# A nanobody against a helical patch of a DUF86 protein

A methionine lies at the center of a largely helical patch on a DUF86 domain-containing protein from Methylococcaceae, with an arginine and several glutamates nearby. Here a nanobody is edited against that patch. All structures and binding outcomes come from computational prediction, and none is measured.

Target sequence: MSQMLLQTIEEAGVAVLTLCEGIEESEFAKSRLTRQEVCRQLGILGVAAHGLAPSMQAALPEIDWASWSNMAESEAKDNPRLWQVISVLVPETLMWLRVYRNQQPELFRTASV

Starting nanobody: EVQLVESGGGLVQAGGSLRLSCAASGSIKRPILMGWYRQAPGKQRVVVASILIPGSTVYSNSVKGRFTISRDNAKNTVYLQMNSLKPEDTAVYYCWLFHASRDDYWGQGTQVTVSS

Folding the sequences together gives this model.
């Protein structure tokens, strides 16, 4: 359950960074199709982050869960700091997920039945 | 399949500097993150620094301000410039790559020893 949500967060984050690879903020602002797909992925990420049990969020304290919860409550396209989400929050979230996957792999096991 | 080869480790006095290099080869199109972990004797492997794209770097608090991670995309090489080294920086340093396929790859490790 939590492992599936963590995988969803990682997949959505990777998708965001892949869509934005090699572009600058001004190019992002001009591309409606890129912005639409990025915001869709951020929505998926935010919903998955919001669905994590508080105990799981507490196990990964370096990730800014509050910012993700705020995004689950509003559409990403309405976020006035959308580029900061893409260029800071997403990369930091992914980095910490990889750190914890290495240091506490039991949190990420998918076959728990 | 990605191969990572670290170099640049060694023995250095406290306050000194070292520069670690990690060359990546193989199927390395579109890596997401590259970085460095370290493992001190009897301890867990922990993150030191990572770099995602130019200007997007993260450091552990214990090395912030002393270590600098950089990446040469033309050479598929990541570097760790370690300044103001302390005995507590003594560890095996591992190069790490997170690929867009969501696979992790690790180097063999290079020893860094900081004497007081």
């Amino acid at each position: 359950m939590s492992q599936m949500l963590l995988q969803t967060i990682e997949e959505a984050g990777v998708a965001v960074l892949t869509l934005c690879e090699g572009i600058e903020e001004s190019e992002f602002a001009k591309s409606r199709l890129t912005r639409q797909e990025v915001c869709r992925q951020l929505g998926i990420l935010g919903v998955a982050a919001h669905g994590l049990a508080p105990s799981m969020q507490a196990a990964l304290p370096e990730i800014d869960w509050a910012s993700w919860s705020n995004m689950a409550e509003s559409e990403a396209k309405d976020n006035p700091r959308l580029w900061q989400v893409i260029s800071v929050l997403v990369p930091e979230t992914l980095m910490w997920l990889r750190v914890y996957r290495n240091q506490q792999p039991e949190l990420f096991r998918t076959a728990s039945v | 399949e990605v191969q990572l080869v670290e170099s640049g480790g060694g023995l250095v006095q406290a306050g000194g500097s070292l520069r670690l290099s990690c060359a990546a080869s193989g199927s390395i199109k579109r890596p997401i993150l590259m970085g460095w972990y370290r493992q001190a004797p009897g301890k867990q492997r922990v993150v030191v620094a990572s770099i995602l794209i130019p200007g997007s770097t993260v450091y552990s608090n214990s090395v912030k301000g002393r270590f600098t991670i950089s990446r040469d995309n033309a050479k598929n090489t990541v570097y760790l410039q370690m300044n103001s080294l302390k005995p507590e920086d003594t560890a095996v340093y591992y190069c790490w790559l997170f690929h867009a396929s969501r696979d992790d790859y690790w180097g063999q490790g290079t020893q860094v020893t900081v004497s007081s």

Numbering runs sequentially along each chain, without an antibody scheme. Swaps are always in the binder, and each step builds on the current lead, initially the starting nanobody.

## Step 1: W96D/R102K

In the binder's CDR3, Trp96 rests against target Arg98, and Arg102 forms salt bridges with target Glu10 and Glu11. The swaps are predicted to impair binding, leaving no reliable pose. Lysine keeps the charge, so lost aromatic packing is a plausible but unisolated cause.

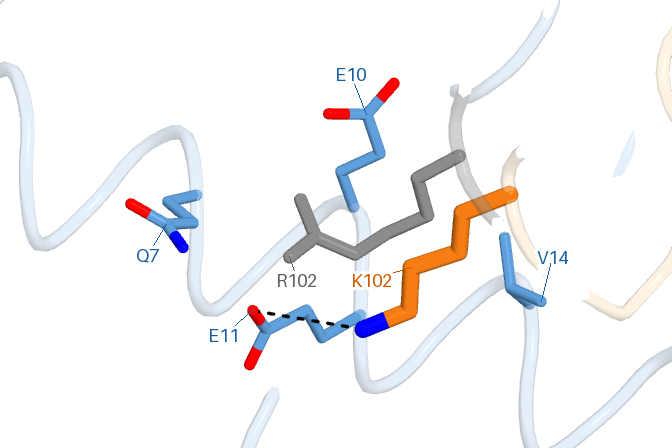
R102K near target Glu10 and Glu11, with the old side chain gray, the new one orange and target residues blue. In every panel, a dashed line is a polar contact in that particular model; the text follows the consensus of the predictions, so the two can differ.

## Step 2: L33R/F98W

Leu33 in CDR1 touches target Met95, while Phe98 in CDR3 meets target Glu10, Val14 and Arg98. The variant scores far below the lead and cannot be placed confidently. A charge against methionine or an oversized ring could be responsible.

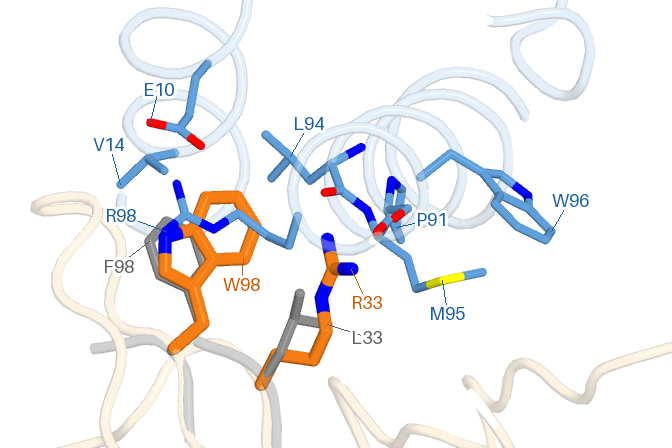
L33R/F98W laid onto the earlier pose, near target Val14, Met95 and Arg98.

## Step 3: D104T

Asp104 in CDR3 pairs with target Arg98. Threonine is predicted to impair binding severely, and the pose becomes uncertain. A neutral side chain cannot form the salt bridge, which probably anchors the loop.

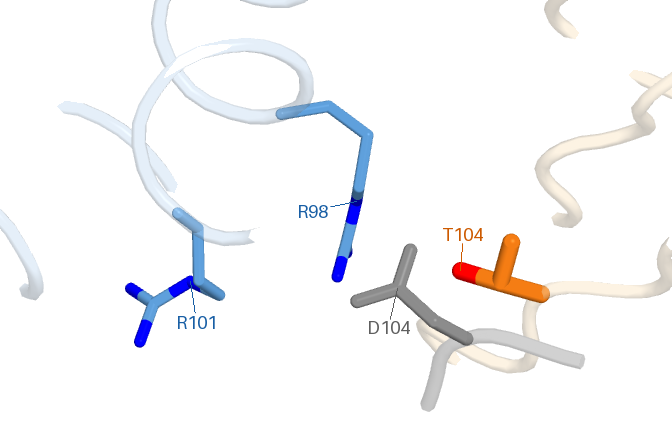
D104T beside target Arg98 and Arg101.

## Step 4: R30G

Arg30 in CDR1 only grazes target Thr18 and Glu21. The predicted effect is neutral, and the lead stays. Glycine still brushes Glu21, and the arginine apparently contributes little.

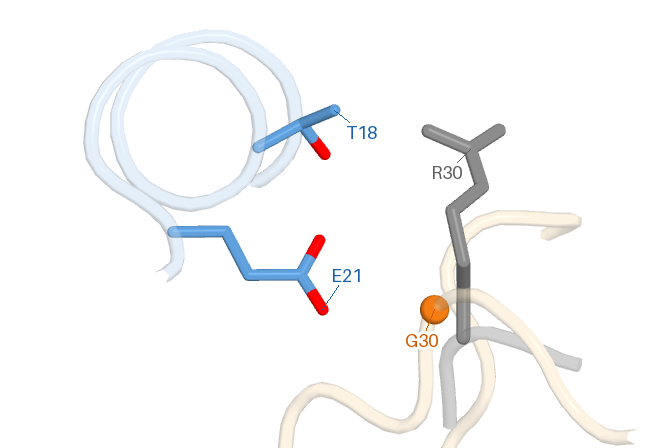
R30G near target Thr18 and Glu21.

## Step 5: F98M/R102W

Binder Phe98 and Arg102 both contact target Glu10, with Phe98 also reaching Val14 and Arg98. This variant is expected to be a much weaker binder, with no dependable pose. Losing one ring or adding a larger one could each upset CDR3 packing.

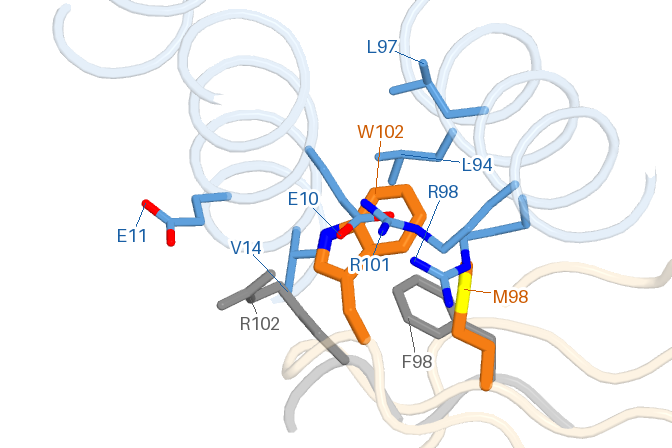
F98M/R102W laid onto the earlier pose, near target Glu10, Glu11, Val14 and Arg98.

## Step 6: S50A

Ser50 in CDR2 makes only faint contact with target Met95. Alanine scores level with the lead and is not kept. It packs against Met95, as binder Leu52 now does, and the binder's Arg102 gains a backbone hydrogen bond to target Arg98. These gains bring no evident advantage.

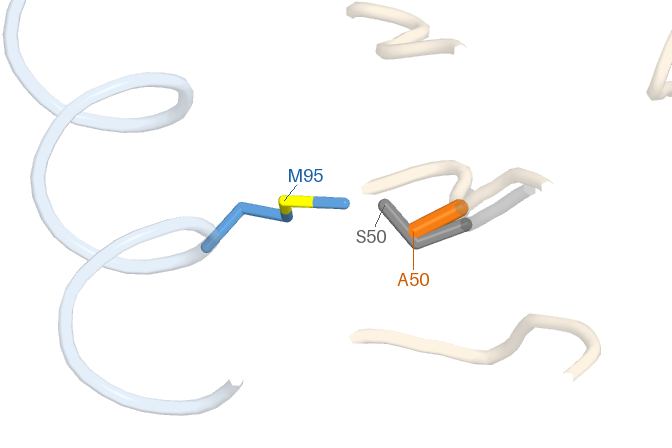
S50A beside target Met95.

## Step 7: R102Y/D104E

Binder Arg102 bridges to target Glu10 and Glu11, and Asp104 to target Arg98. The predicted effect is strongly negative, and no trustworthy pose emerges. Tyrosine may be too bulky, or glutamate too long for the original pairing.

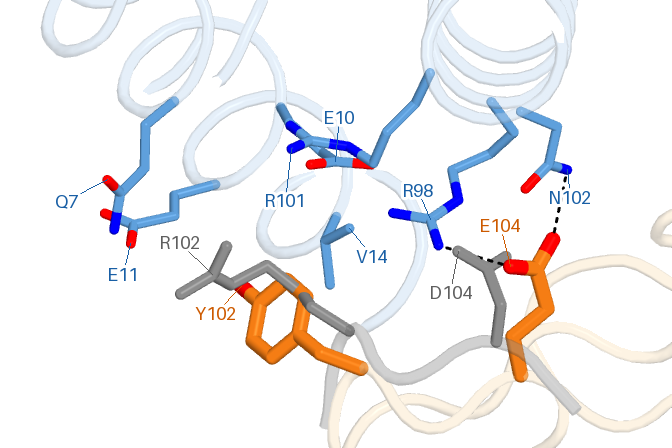
R102Y/D104E near target Glu10, Glu11 and Arg98.

## Step 8: I28V/R102L

Ile28 in CDR1 has no steady target contact, whereas Arg102 holds its glutamate salt bridges. The pair is predicted to improve binding and becomes the current lead.

Leu102 packs against target Glu11 and Val14, while Val28 still lacks steady contact. Binder Arg30 settles onto target Thr18, and Phe98 leaves Glu10. The glutamate salt bridges are thus dispensable. Nonpolar contact with Val14 may compensate, although Val28 could help indirectly.

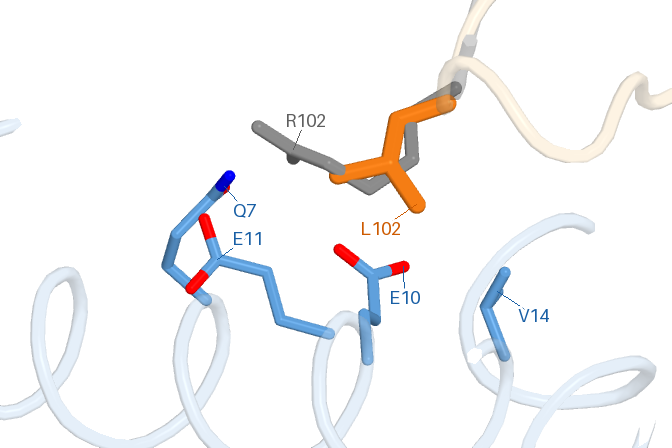
R102L near target Glu10, Glu11 and Val14.

## Step 9: V58I/L102W

Val58 in CDR2 lies against target Met95 and Trp96, and Leu102 against target Glu11 and Val14. The variant scores far below the lead, with its placement unresolved. Both swaps add bulk, so crowding is plausible.

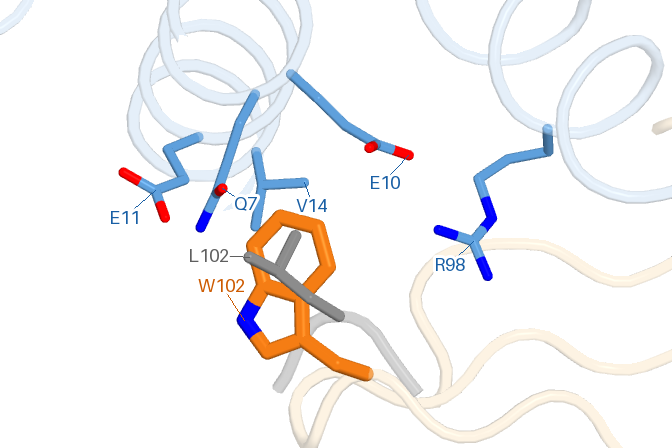
L102W near target Glu11, Val14 and Arg98.

## Step 10: L33Y/F98I

Binder Leu33 contacts target Met95, and Phe98 contacts target Val14 and Arg98. Much weaker binding is expected, and no convincing pose remains. Tyrosine may crowd the methionine, while branched isoleucine cannot reproduce a flat ring.

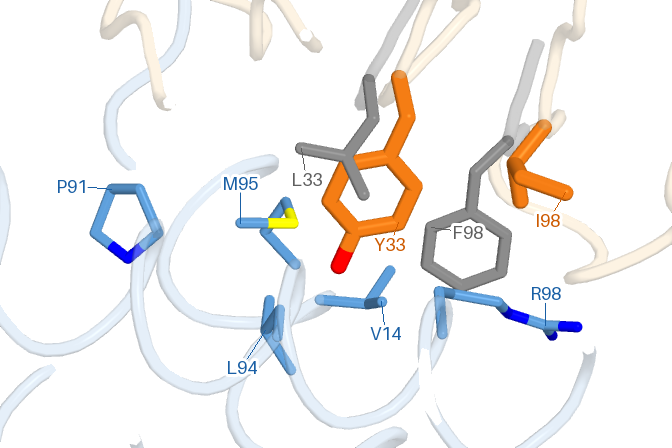
L33Y/F98I near target Val14, Met95 and Arg98.

## Step 11: S50Y

In this lead, binder Ser50 packs against target Met95. Tyrosine has a strongly negative predicted effect and leaves the pose in doubt. Since alanine was tolerated earlier, the likely problem is size.

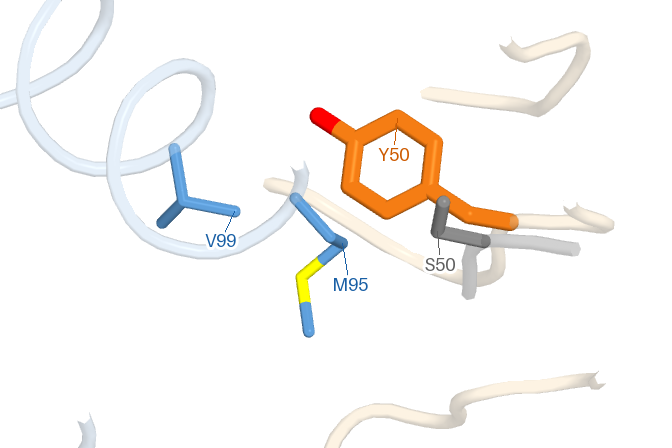
S50Y near target Met95 and Val99.

## Step 12: L102W

Binder Leu102, touching target Glu11 and Val14, is now swapped alone. The result scores below the lead. Tryptophan adds contact with target Glu10, and binder Val47 and Val58 gain contacts, but Arg30 leaves target Thr18 and framework Tyr37 and Trp106 leave target Asn102. The large ring seems to shift the whole nanobody. The steeper fall in step 9 suggests V58I added a cost there.

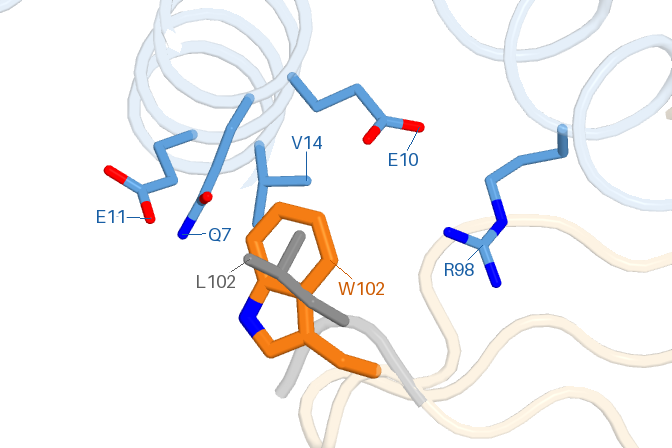
L102W beside target Glu10, Glu11 and Val14.

## Step 13: S50K/L102I

Binder Ser50 sits on target Met95, and Leu102 on target Glu11 and Val14. These swaps are predicted to impair binding greatly, with no settled pose. Lysine brings length and charge to an apparently tight spot, though isoleucine's different branching may also matter.

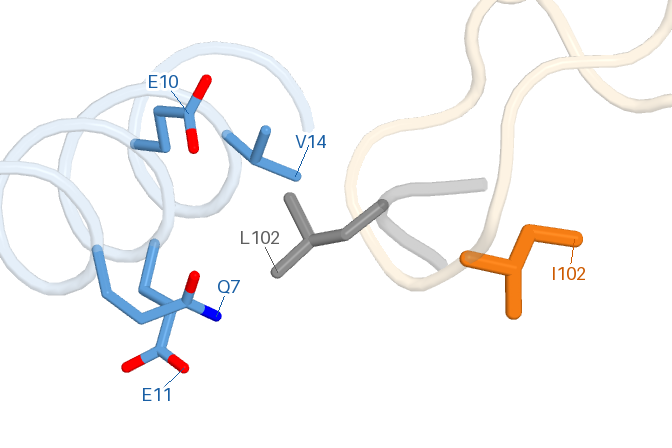
L102I laid onto the earlier pose, near target Glu11 and Val14.

## Step 14: R30G/L33A

Binder Arg30 now touches target Thr18 and forms a salt bridge with Glu21, while Leu33 rests on target Met95. The variant is expected to be a much stronger binder and becomes the current lead.

Gly30 only skims Glu21, but Ala33 keeps contact with Met95. Binder Trp96 and Phe98 now reach Met95 too, and Phe98 trades target Val14 for Leu94. Binder Tyr37 loses target Asn102, and Leu102 loses Glu11. Alanine probably makes room for the rings to close around the methionine. The neutral result for R30G in step 4 fits this reading, but came from a different lead, so the credit remains shared.

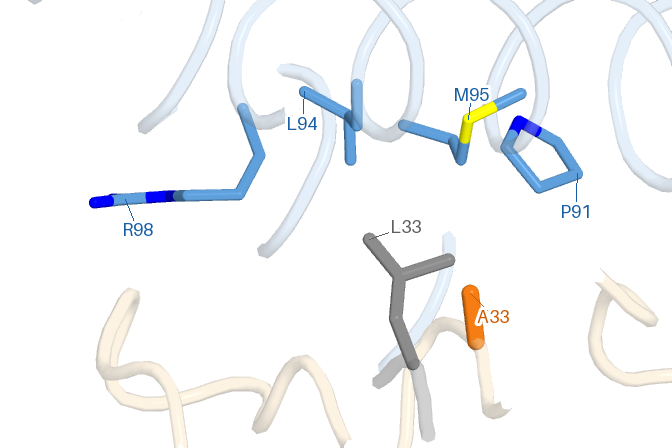
L33A near target Leu94, Met95 and Arg98.

## Step 15: L102F

Binder Leu102 touches target Val14 and makes a backbone hydrogen bond to target Arg98. Phenylalanine scores far below the lead. It keeps both interactions and adds target Glu10, so the contacts do not explain the drop, though tryptophan also fared poorly here.

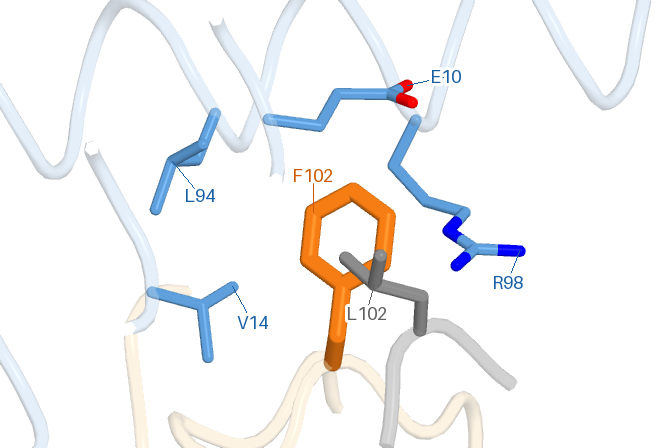
L102F near target Glu10, Val14 and Arg98.

## Step 16: P54L/D104W

Pro54 in CDR2 touches target Ser87. Binder Asp104 pairs with target Arg98 and hydrogen-bonds to target Asn102. The predicted effect is sharply negative, and the pose is unreliable. Given step 3, losing the aspartate is the likelier cause, although leucine is not tested alone.

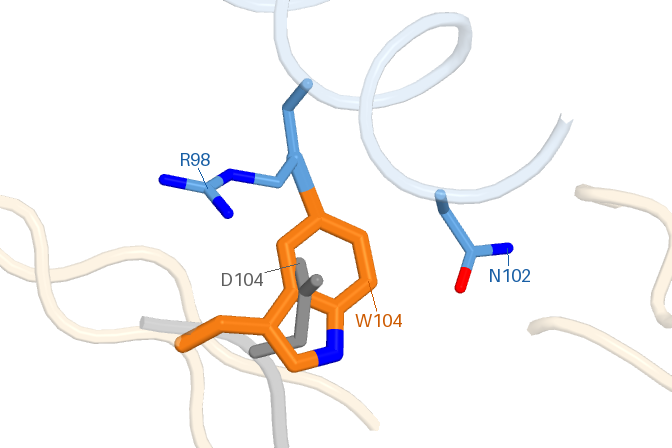
D104W beside target Arg98 and Asn102.

## Step 17: P54F

Binder Pro54 reaches only target Ser87. Phenylalanine is predicted to improve binding greatly and is kept. Its ring packs against target Cys20, Trp83 and Ser87, while binder Ile53 gains target Leu17 and Pro91. It probably covers a nonpolar patch beyond proline's reach, and removing proline's backbone constraint may help the loop settle.

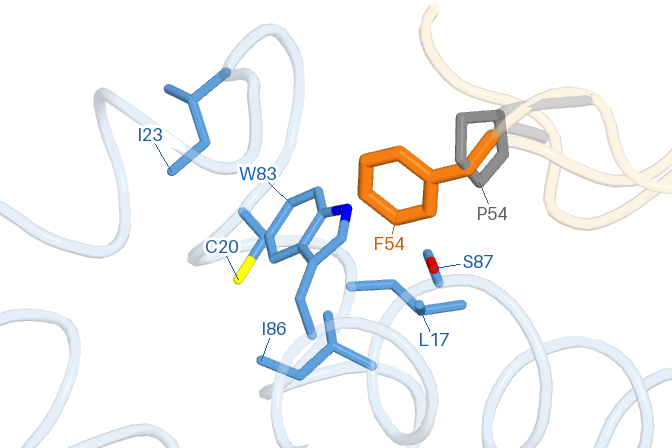
P54F among target Cys20, Trp83 and Ser87.

## The resulting design

The best design carries I28V/R30G/L33A/P54F/R102L. It scores far above the starting nanobody, and its interface is predicted with confidence.

Final sequence: EVQLVESGGGLVQAGGSLRLSCAASGSVKGPIAMGWYRQAPGKQRVVVASILIFGSTVYSNSVKGRFTISRDNAKNTVYLQMNSLKPEDTAVYYCWLFHASLDDYWGQGTQVTVSS

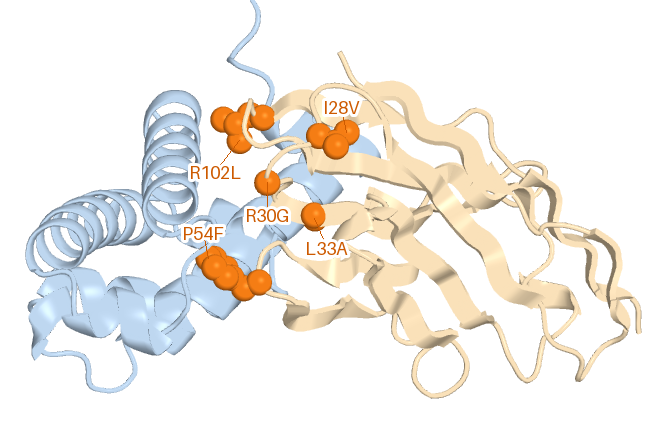
The final complex, with the target pale blue, the binder pale orange and side chains that differ from the start as orange spheres.

## What this target wants

The predictions favor a nonpolar collar around target Met95, formed by binder Leu52, Val58, Trp96 and Phe98, with small side chains at binder positions 33 and 50. Target Arg98 is best met by those two aromatic rings and the carboxylate of Asp104. Every variant replacing one of these three fares worse, though only the aspartate is tested alone.

At one edge, the predictions favor phenylalanine at binder position 54 against target Cys20 and Trp83, supported by Ile53 on Leu17 and Pro91. At position 102 they favor leucine against target Val14. Framework Tyr37, Gln44, Val46 and Val47 complete the modelled interface along target Val99, Asn102 and Gln103.

The changes to avoid, by these predictions, are large or charged residues at binder positions 33 and 50, aromatic rings at 102, and loss of Asp104. Salt bridges to the target's Glu10, Glu11 and Glu21 appear optional, while the one to Arg98 appears worth keeping.